Researcher: The target is DNA recombination-mediator protein A, or possibly one domain of it, and the binder is a minibinder.

Target sequence: MTRDVAITGTRSTAHRDLTSYAELFANYLHLFADADAHFYVGGAKGIDSLSLLWLAGNTEARITIVVPGTVQQQPAEARQAITRSRSRITEVIELRAEQLRTPAFHARNRWMVDHSDMVIGFPLAGTHRTSGTWQTLDYAAQQVKPHLIVPV

Starting binder: MTEEQRVEIFAKHAKIIASLIGLDDVVVQVRTEDGGSLLVVDVFPEDKSEDSSVFTDEFRSSLTSILRNNVKVENPGQSVRVNFLPGSAYR

The two are predicted to dock like this:
């Protein structure tokens, strides 16, 4: 049985050093990352890019990247993380939205939740529950899917 | 949603999480105690002939931590106790 886990998180990651994120991923992703695991990652900067690099370097899990448009439309940080991890990425799903605005990002987030058994979210700490990370987590709750919330 | 619906959903989530961290064949029953402030989660092997030793210390710690995290964020006034029981203990 495949174990499908969606990762969502803030694009704002400069306030903590990289060692801190590696420790968070070791503590919270490692539990789910056996050989039958399959992670869906959003292809954005921040948590998406950092978790991709960590999963690719530290696990044998399958990795699928899901972007609302195309990979070429992603920021440089995200494209670089995808390039570095290419040999570990099982699939890249490009949803090819006509416009990269909020509805396209929300549709990508719903797609990821719909294809997963669980969501692990890393929202920016100290904010109201209004970010795209929280939209993803709230959608998981609406779909009656388990989720883990790790504020950063 | 009702409290009964919420605890049923939580039991389903706990079973899914148990499978995701490595143990597919569990039964989970959830109830509230202490006027609703305590969520009691009973975890059994599906095979009634197995005792609680099928649950390693790592599995027990991991599952408990994840379930507590979920409640801490969504229902911060509620505590969680997780019991790991033999298969013969559920009906």
């Amino acid at each position: 049985m495949t174990r499908d886990v969606a990762i969502t998180g803030t694009r704002s990651t400069a306030h903590r050093d990289l060692t801190s994120y590696a420790e968070l991923f070791a503590n919270y992703l490692h539990l789910f990352a056996d050989a039958d695991a399959h992670f869906y990652v959003g292809g954005a900067k921040g948590i998406d890019s950092l978790s991709l690099l960590w999963l690719a370097g530290n696990t044998e899990a399958r990795i699928t990247i899901v972007v609302p448009g195309t990979v070429q439309q992603q920021p440089a940080e995200a494209r670089q993380a995808i390039t570095r991890s290419r040999s570990r990425i099982t699939e890249v799903i490009e949803l090819r939205a006509e416009q990269l605005r909020t509805p396209a990002f929300h549709a990508r987030n719903r797609w990821m939740v719909d294809h997963s058994d669980m969501v692990i979210g890393f929202p920016l700490a100290g904010t109201h529950r209004t970010s795209g990370t929280w939209q993803t987590l709230d959608y998981a709750a609406q779909q009656v899917k388990p989720h883990l919330i790790v504020p950063v | 949603m009702t409290e009964e619906q919420r605890v049923e959903i939580f039991a389903k989530h706990a079973k899914i999480i148990a499978s995701l961290i490595g143990l597919d064949d569990v039964v989970v029953q959830v109830r509230t105690e202490d006027g609703g402030s305590l969520l009691v989660v009973d975890v059994f092997p599906e095979d009634k002939s197995e005792d609680s030793s099928v649950f390693t210390d790592e599995f027990r710690s991991s599952l408990t931590s994840i379930l507590r995290n979920n409640v801490k964020v969504e229902n911060p006034g509620q505590s969680v106790r997780v019991n790991f029981l033999p298969g013969s203990a559920y009906r």

Which site is involved?

Modeller: A surface of helix, strand and loop residues, drawn partly from both ends of the target chain. The structures are computed rather than measured, so every effect on binding is a prediction. Each step is compared with the reference, the best design so far.

Researcher: Classify I17M, in binder helix 1, as affinity-enhancing, affinity-reducing or neutral.

Modeller: The start has no reliable bound pose, so its contacts are unknown. I17M is predicted to be affinity-reducing and is dropped. Its pose is also uncertain, leaving the cause open.

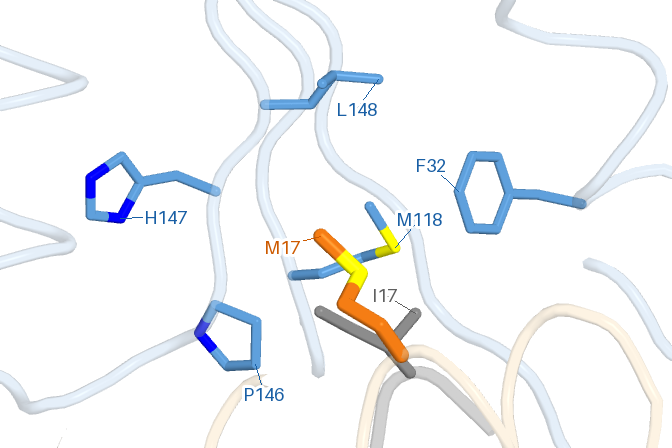
I17M near target F32, M118 and P146, with the old side chain gray, the new one orange and target residues blue. These views use one predicted model apiece and draw its polar contacts as dashes; the text goes by what most predictions agree on, which may be fewer bonds.

Researcher: Suppose L20F goes into helix 1. What happens to binding?

Modeller: Predicted binding stays put, and so does the reference. F20 does settle against target R3, V5, F32, D117 and M118, suggesting that an aromatic ring fits there without adding much.

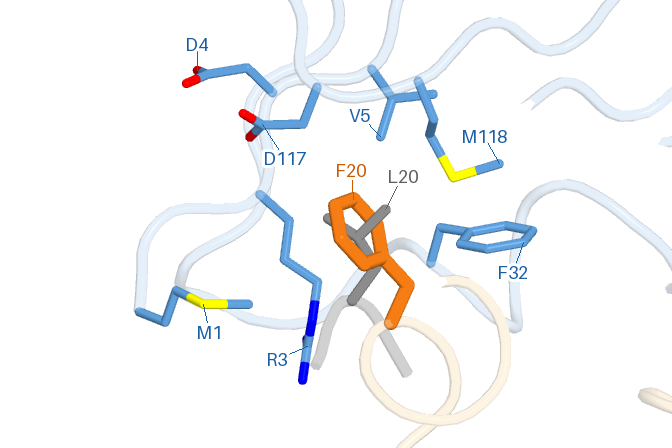
L20F with target R3, V5, F32, D117 and M118.

Researcher: Is H13L, also in helix 1, a stronger binder?

Modeller: No, it is predicted to bind about as well, so H13 stays. Replacing the polar ring with leucine leaves the binder's placement unresolved.

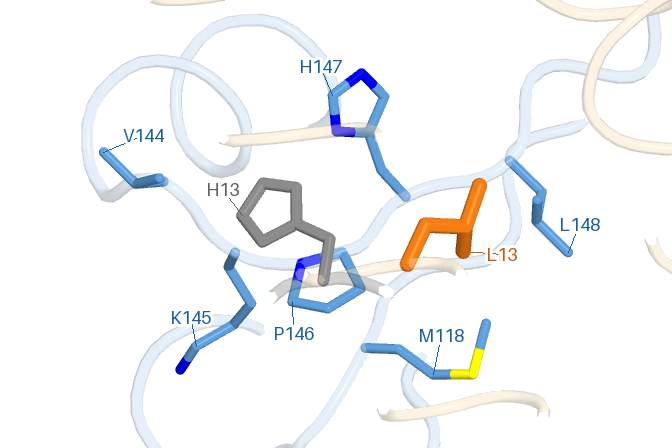
H13L with target V144, K145 and P146.

Researcher: Predict the consequence of I16L+L20I, both in helix 1, for target engagement.

Modeller: Probably weaker engagement. Both substitutions keep size and hydrophobicity but move a branch point, so shape may matter, though no dependable pose shows how.

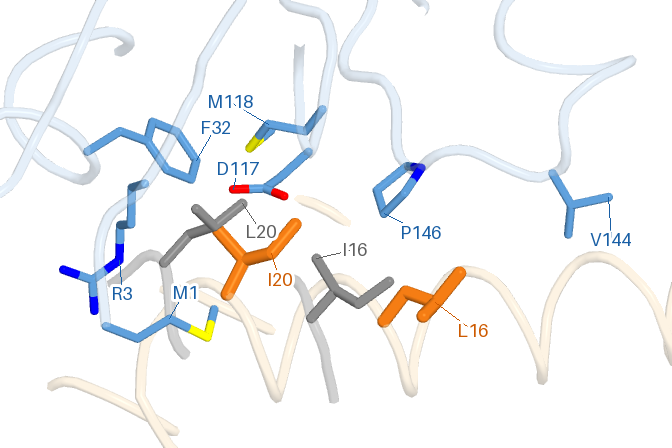
I16L+L20I with target R3, F32, M118 and P146.

Researcher: How would you classify G22D+E74S, in a binder loop and helix 2?

Modeller: Affinity-reducing, by prediction. The pair removes a flexible glycine and relocates a negative charge, but there are no trustworthy contacts to explain the loss.

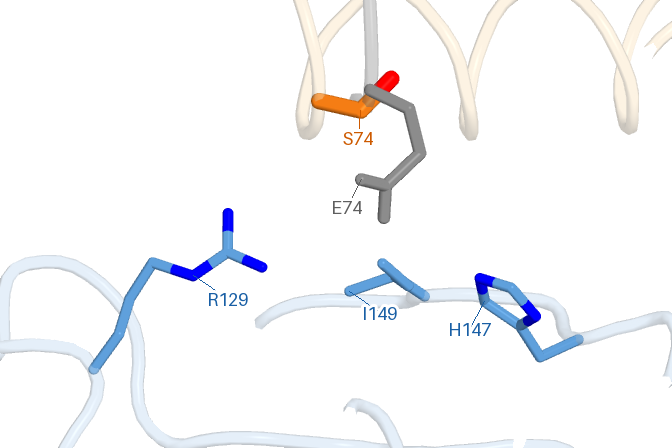
E74S with target R129, H147 and I149.

Researcher: What happens to binding with I16Y in helix 1?

Modeller: Computed binding decreases. Tyrosine may be too bulky here, though the pose is too uncertain to confirm that.

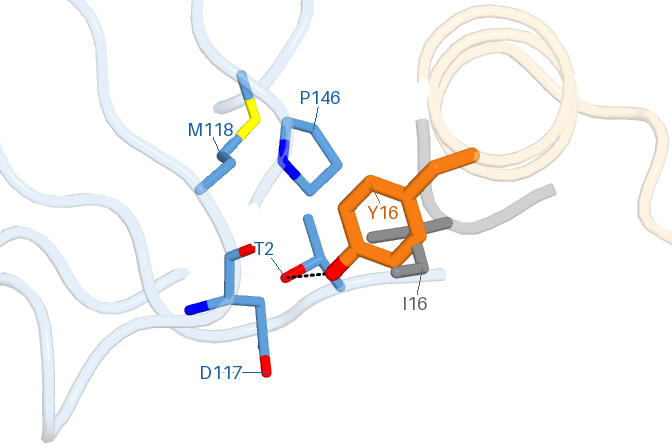
I16Y with target D117, M118 and P146.

Researcher: Does L20S+V73A, spanning both helices, make a stronger binder?

Modeller: No, a weaker one is predicted, again without a settled pose. Both substitutions remove hydrophobic surface, and either could be responsible.

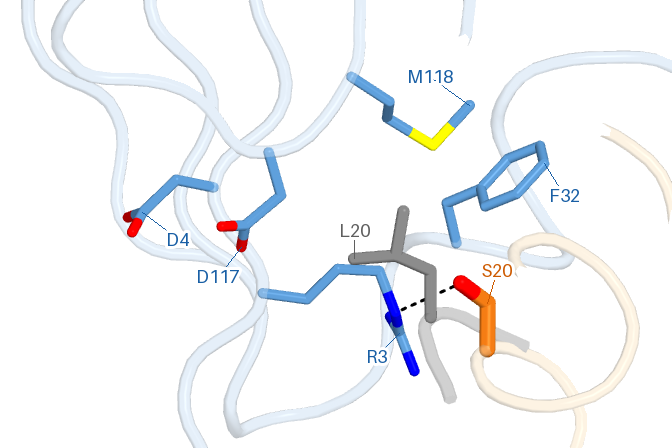
L20S with target R3, F32 and M118.

Researcher: What does S65K+E74Q, in helix 2, mean for engagement?

Modeller: Probably stronger engagement, and this becomes the reference, now with a defined pose. K65 hydrogen-bonds to the backbone of target N27 and lies against Y28, while Q74 grazes target H147 and I149. Lysine's reach may help, as may removing glutamate's charge, but neither is tested alone.

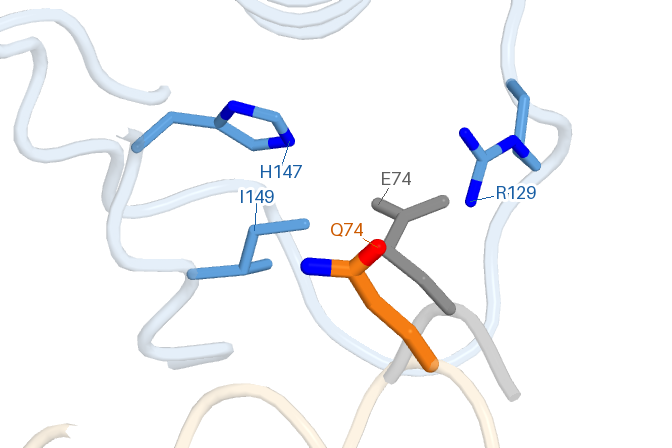
E74Q with target R129, H147 and I149.

Researcher: Classify S19D+L20D. In helix 1, the S19 backbone hydrogen-bonds to target R3, and L20 nestles among target R3, F32, D117 and M118.

Modeller: Strongly affinity-reducing in the prediction, and the pose becomes unreliable. A carboxylate at position 20 would plausibly suit neither hydrophobic F32 and M118 nor acidic D117, though S19D may contribute.

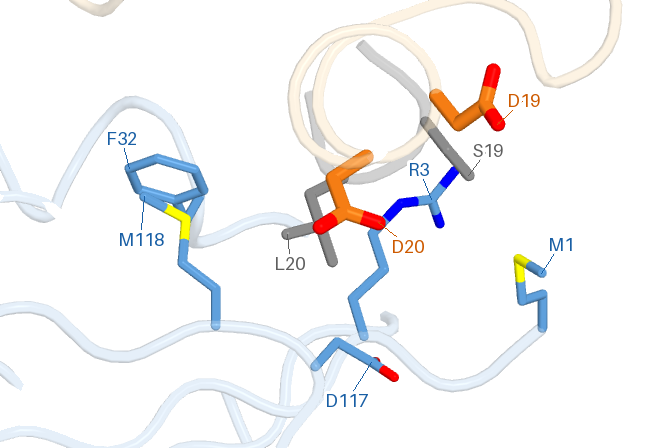
S19D+L20D laid onto the reference pose, with target R3, F32, D117 and M118.

Researcher: What happens with H13K+S61K? H13 rests on target V144, K145 and P146 and hydrogen-bonds to the V144 backbone. S61, in helix 2, has no consistent contact.

Modeller: Predicted binding decreases sharply, and no clear pose remains. K13 might lose the ring's fit and repel target K145, but its effect cannot be separated from that of S61K.

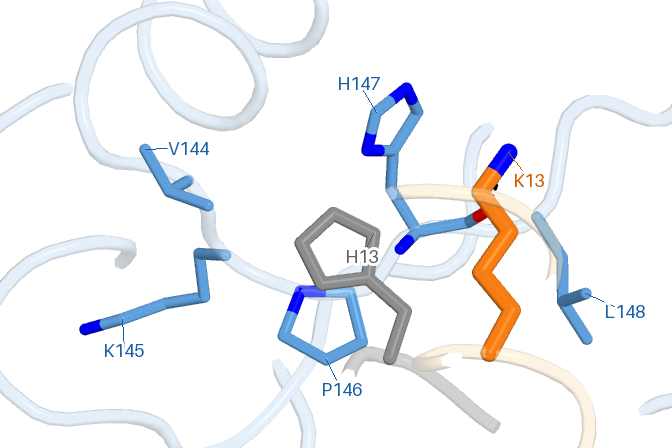
H13K with target V144, K145 and P146.

Researcher: Is L20W a stronger binder? It replaces the leucine against target R3, F32, D117 and M118.

Modeller: No, it is modelled as weaker. W20 reaches target V5 but loses M118. Binder I17 also loses M118, S19 its bond to R3, and N69 its contact with target L148, although binder I66 gains L148 and N70 bonds to the target H147 backbone. The large ring seems to shift the interface.

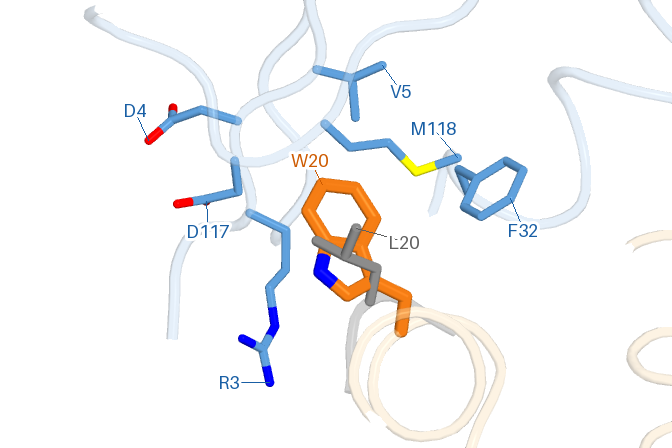
L20W with target R3, V5, F32, D117 and M118.

Researcher: Predict engagement for I9F. I9, in helix 1, leans on target V144.

Modeller: Probably much weaker engagement, with no dependable pose. The spot beside V144 may accommodate a compact aliphatic group better than a rigid ring.

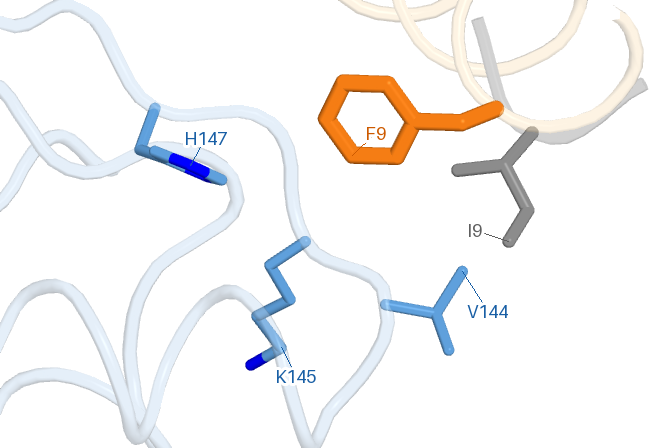
I9F laid onto the reference pose, with target V144, K145 and H147.

Researcher: Classify I21V+D24M. I21, in helix 1, covers target L31 and F32, while loop residue D24 brushes target R3.

Modeller: Predicted to be affinity-reducing. V21 keeps F32 and gains a backbone bond to R3 but loses L31, and M24 finds no lasting partner. Other contacts rearrange, with binder K65 losing its bond to target N27. Shorter valine may cover the hydrophobic patch less well, though the pair leaves that unproven.

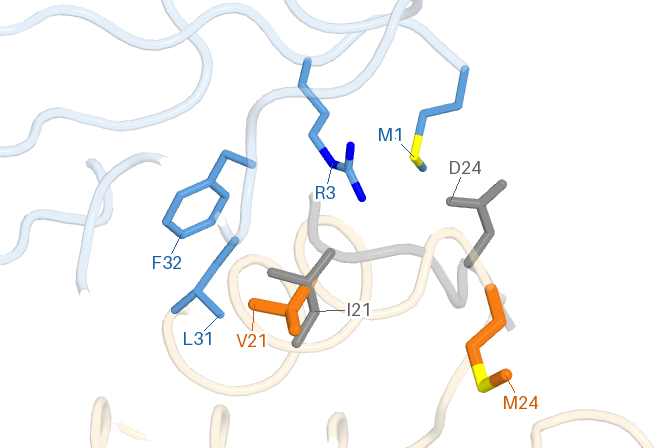
I21V+D24M with target R3, L31 and F32.

Researcher: What happens to binding with N70M? N70, in helix 2, only skims target H147 and L148.

Modeller: Predicted binding increases greatly, and N70M joins the reference. M70 skims the same residues, so the contacts do not explain the gain. Possibly a nonpolar side chain is easier to shield from water beside L148 than an amide.

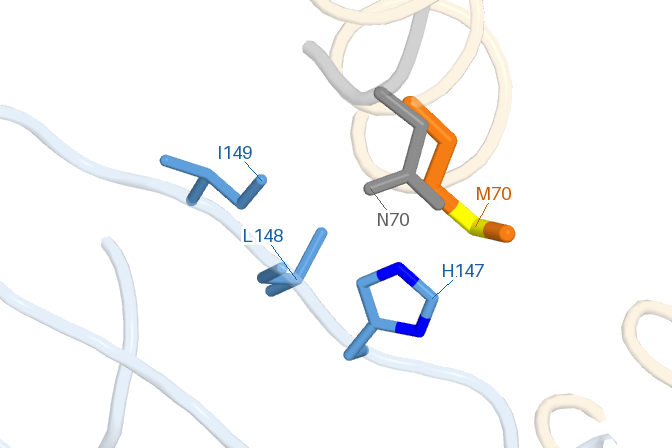
N70M with target H147, L148 and I149.

Researcher: Is L20T stronger? L20 still sits against target R3, F32, D117 and M118.

Modeller: No, it is predicted to be far weaker. T20 keeps F32 and M118 and makes a backbone bond to R3, but no longer packs against R3 or D117. Binder K65 gains a bond to target N27. Small, polar threonine probably underfills a space that suits leucine or phenylalanine.

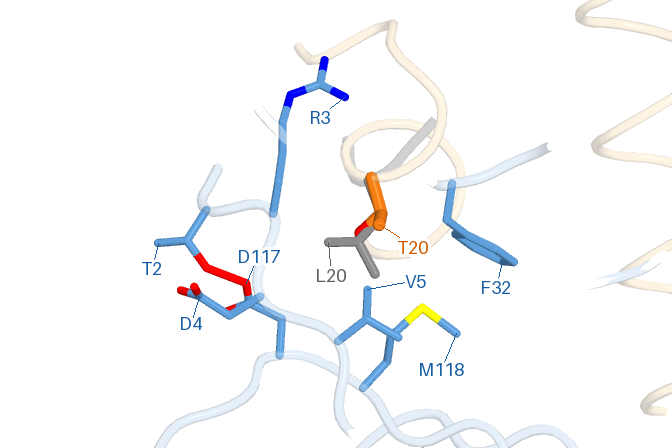
L20T with target R3, F32, D117 and M118.

Researcher: Predict the consequence of I17L+S62V. I17 contacts target M118 and P146, and S62, in helix 2, just reaches target L31.

Modeller: Probably much weaker engagement. L17 keeps both partners and V62 rests on L31, so the contacts offer no explanation. Altered branching or valine's modest helix propensity could be involved.

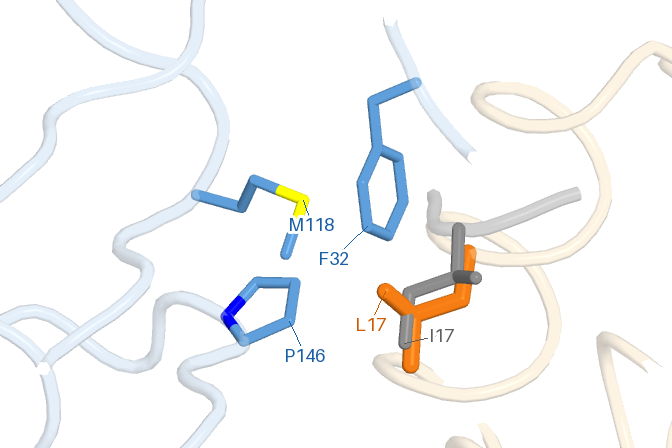
I17L with target F32, M118 and P146.

Researcher: Classify N69Q. N69, in helix 2, lies against target L148.

Modeller: Affinity-enhancing in the prediction, and it is carried forward. Q69 keeps L148, packs against target Y28, and hydrogen-bonds to Y28 and the target I149 backbone. Binder M70 now settles onto L148. The extra methylene probably lets the amide bridge the target's helix and strand.

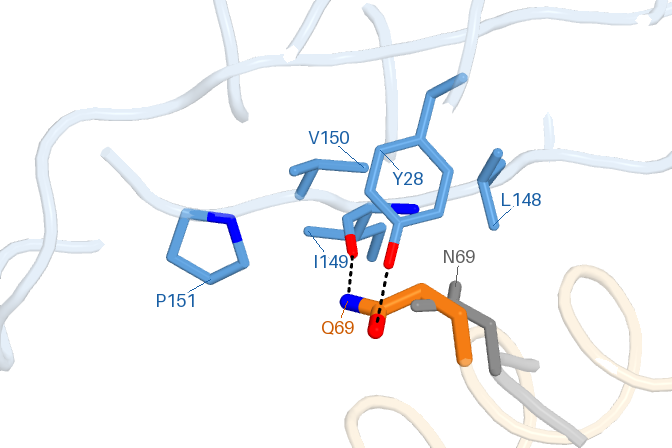
N69Q with target Y28, L148 and I149.

Researcher: What happens with M70G, at the methionine now resting on target L148?

Modeller: Computed binding decreases, so M70 stays. G70 hardly reaches L148, although binder Q74 gains a bond to target H147 and contact with I149. Glycine probably sacrifices both hydrophobic packing and helix stability.

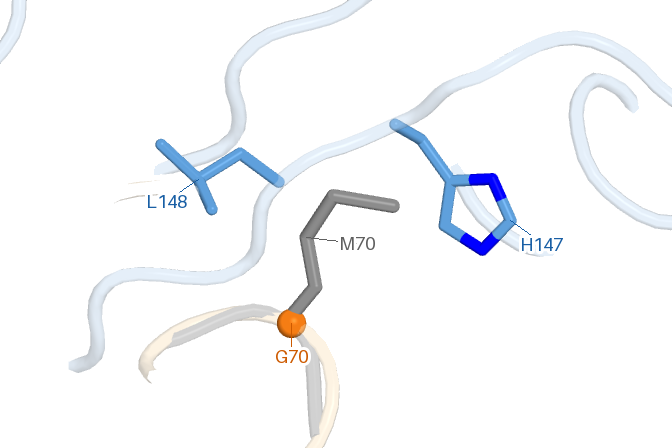
M70G with target H147 and L148.

Researcher: Which design is best overall?

Modeller: The one carrying S65K+N69Q+M70's parent substitution N70M, together with E74Q. It is predicted to bind far better than the start, with a confidently modelled interface.

Final binder: MTEEQRVEIFAKHAKIIASLIGLDDVVVQVRTEDGGSLLVVDVFPEDKSEDSSVFTDEFRSSLTKILRQMVKVQNPGQSVRVNFLPGSAYR

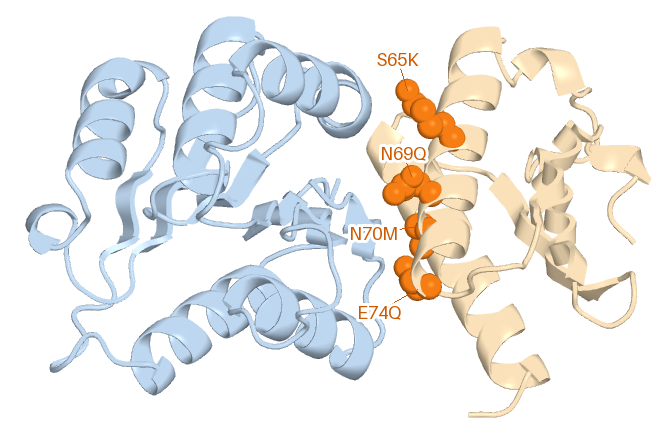
The final complex, with the target pale blue, the binder pale orange and the side chains from S65K+N69Q+N70M+E74Q as orange spheres.

Researcher: What does this target want from a binder?

Modeller: The predictions favor two helices with closely fitted hydrophobic side chains, edged by hydrogen bonds. On helix 1, I9, I16 and I17 cover target V144, P146 and M118, and I21 covers L31 and F32. H13 bonds to the target backbone, though leucine is tolerated there in the starting design. Position 20 prefers leucine or phenylalanine.

On helix 2, S62 and I66 meet the target's L31 patch, and V73 meets I149. Methionine is favored at 70, beside target L148, and glutamine at 69, between target Y28 and I149. K65 and Q74, favored as a pair, reach the backbone of target N27 and H147.

The predictions argue against small polar residues or tryptophan at 20, phenylalanine at 9, tyrosine at 16, methionine at 17 and glycine at 70. New charges at 13, 19 or 20 and a shorter side chain at 21 also look unfavorable, though that evidence comes only from paired substitutions.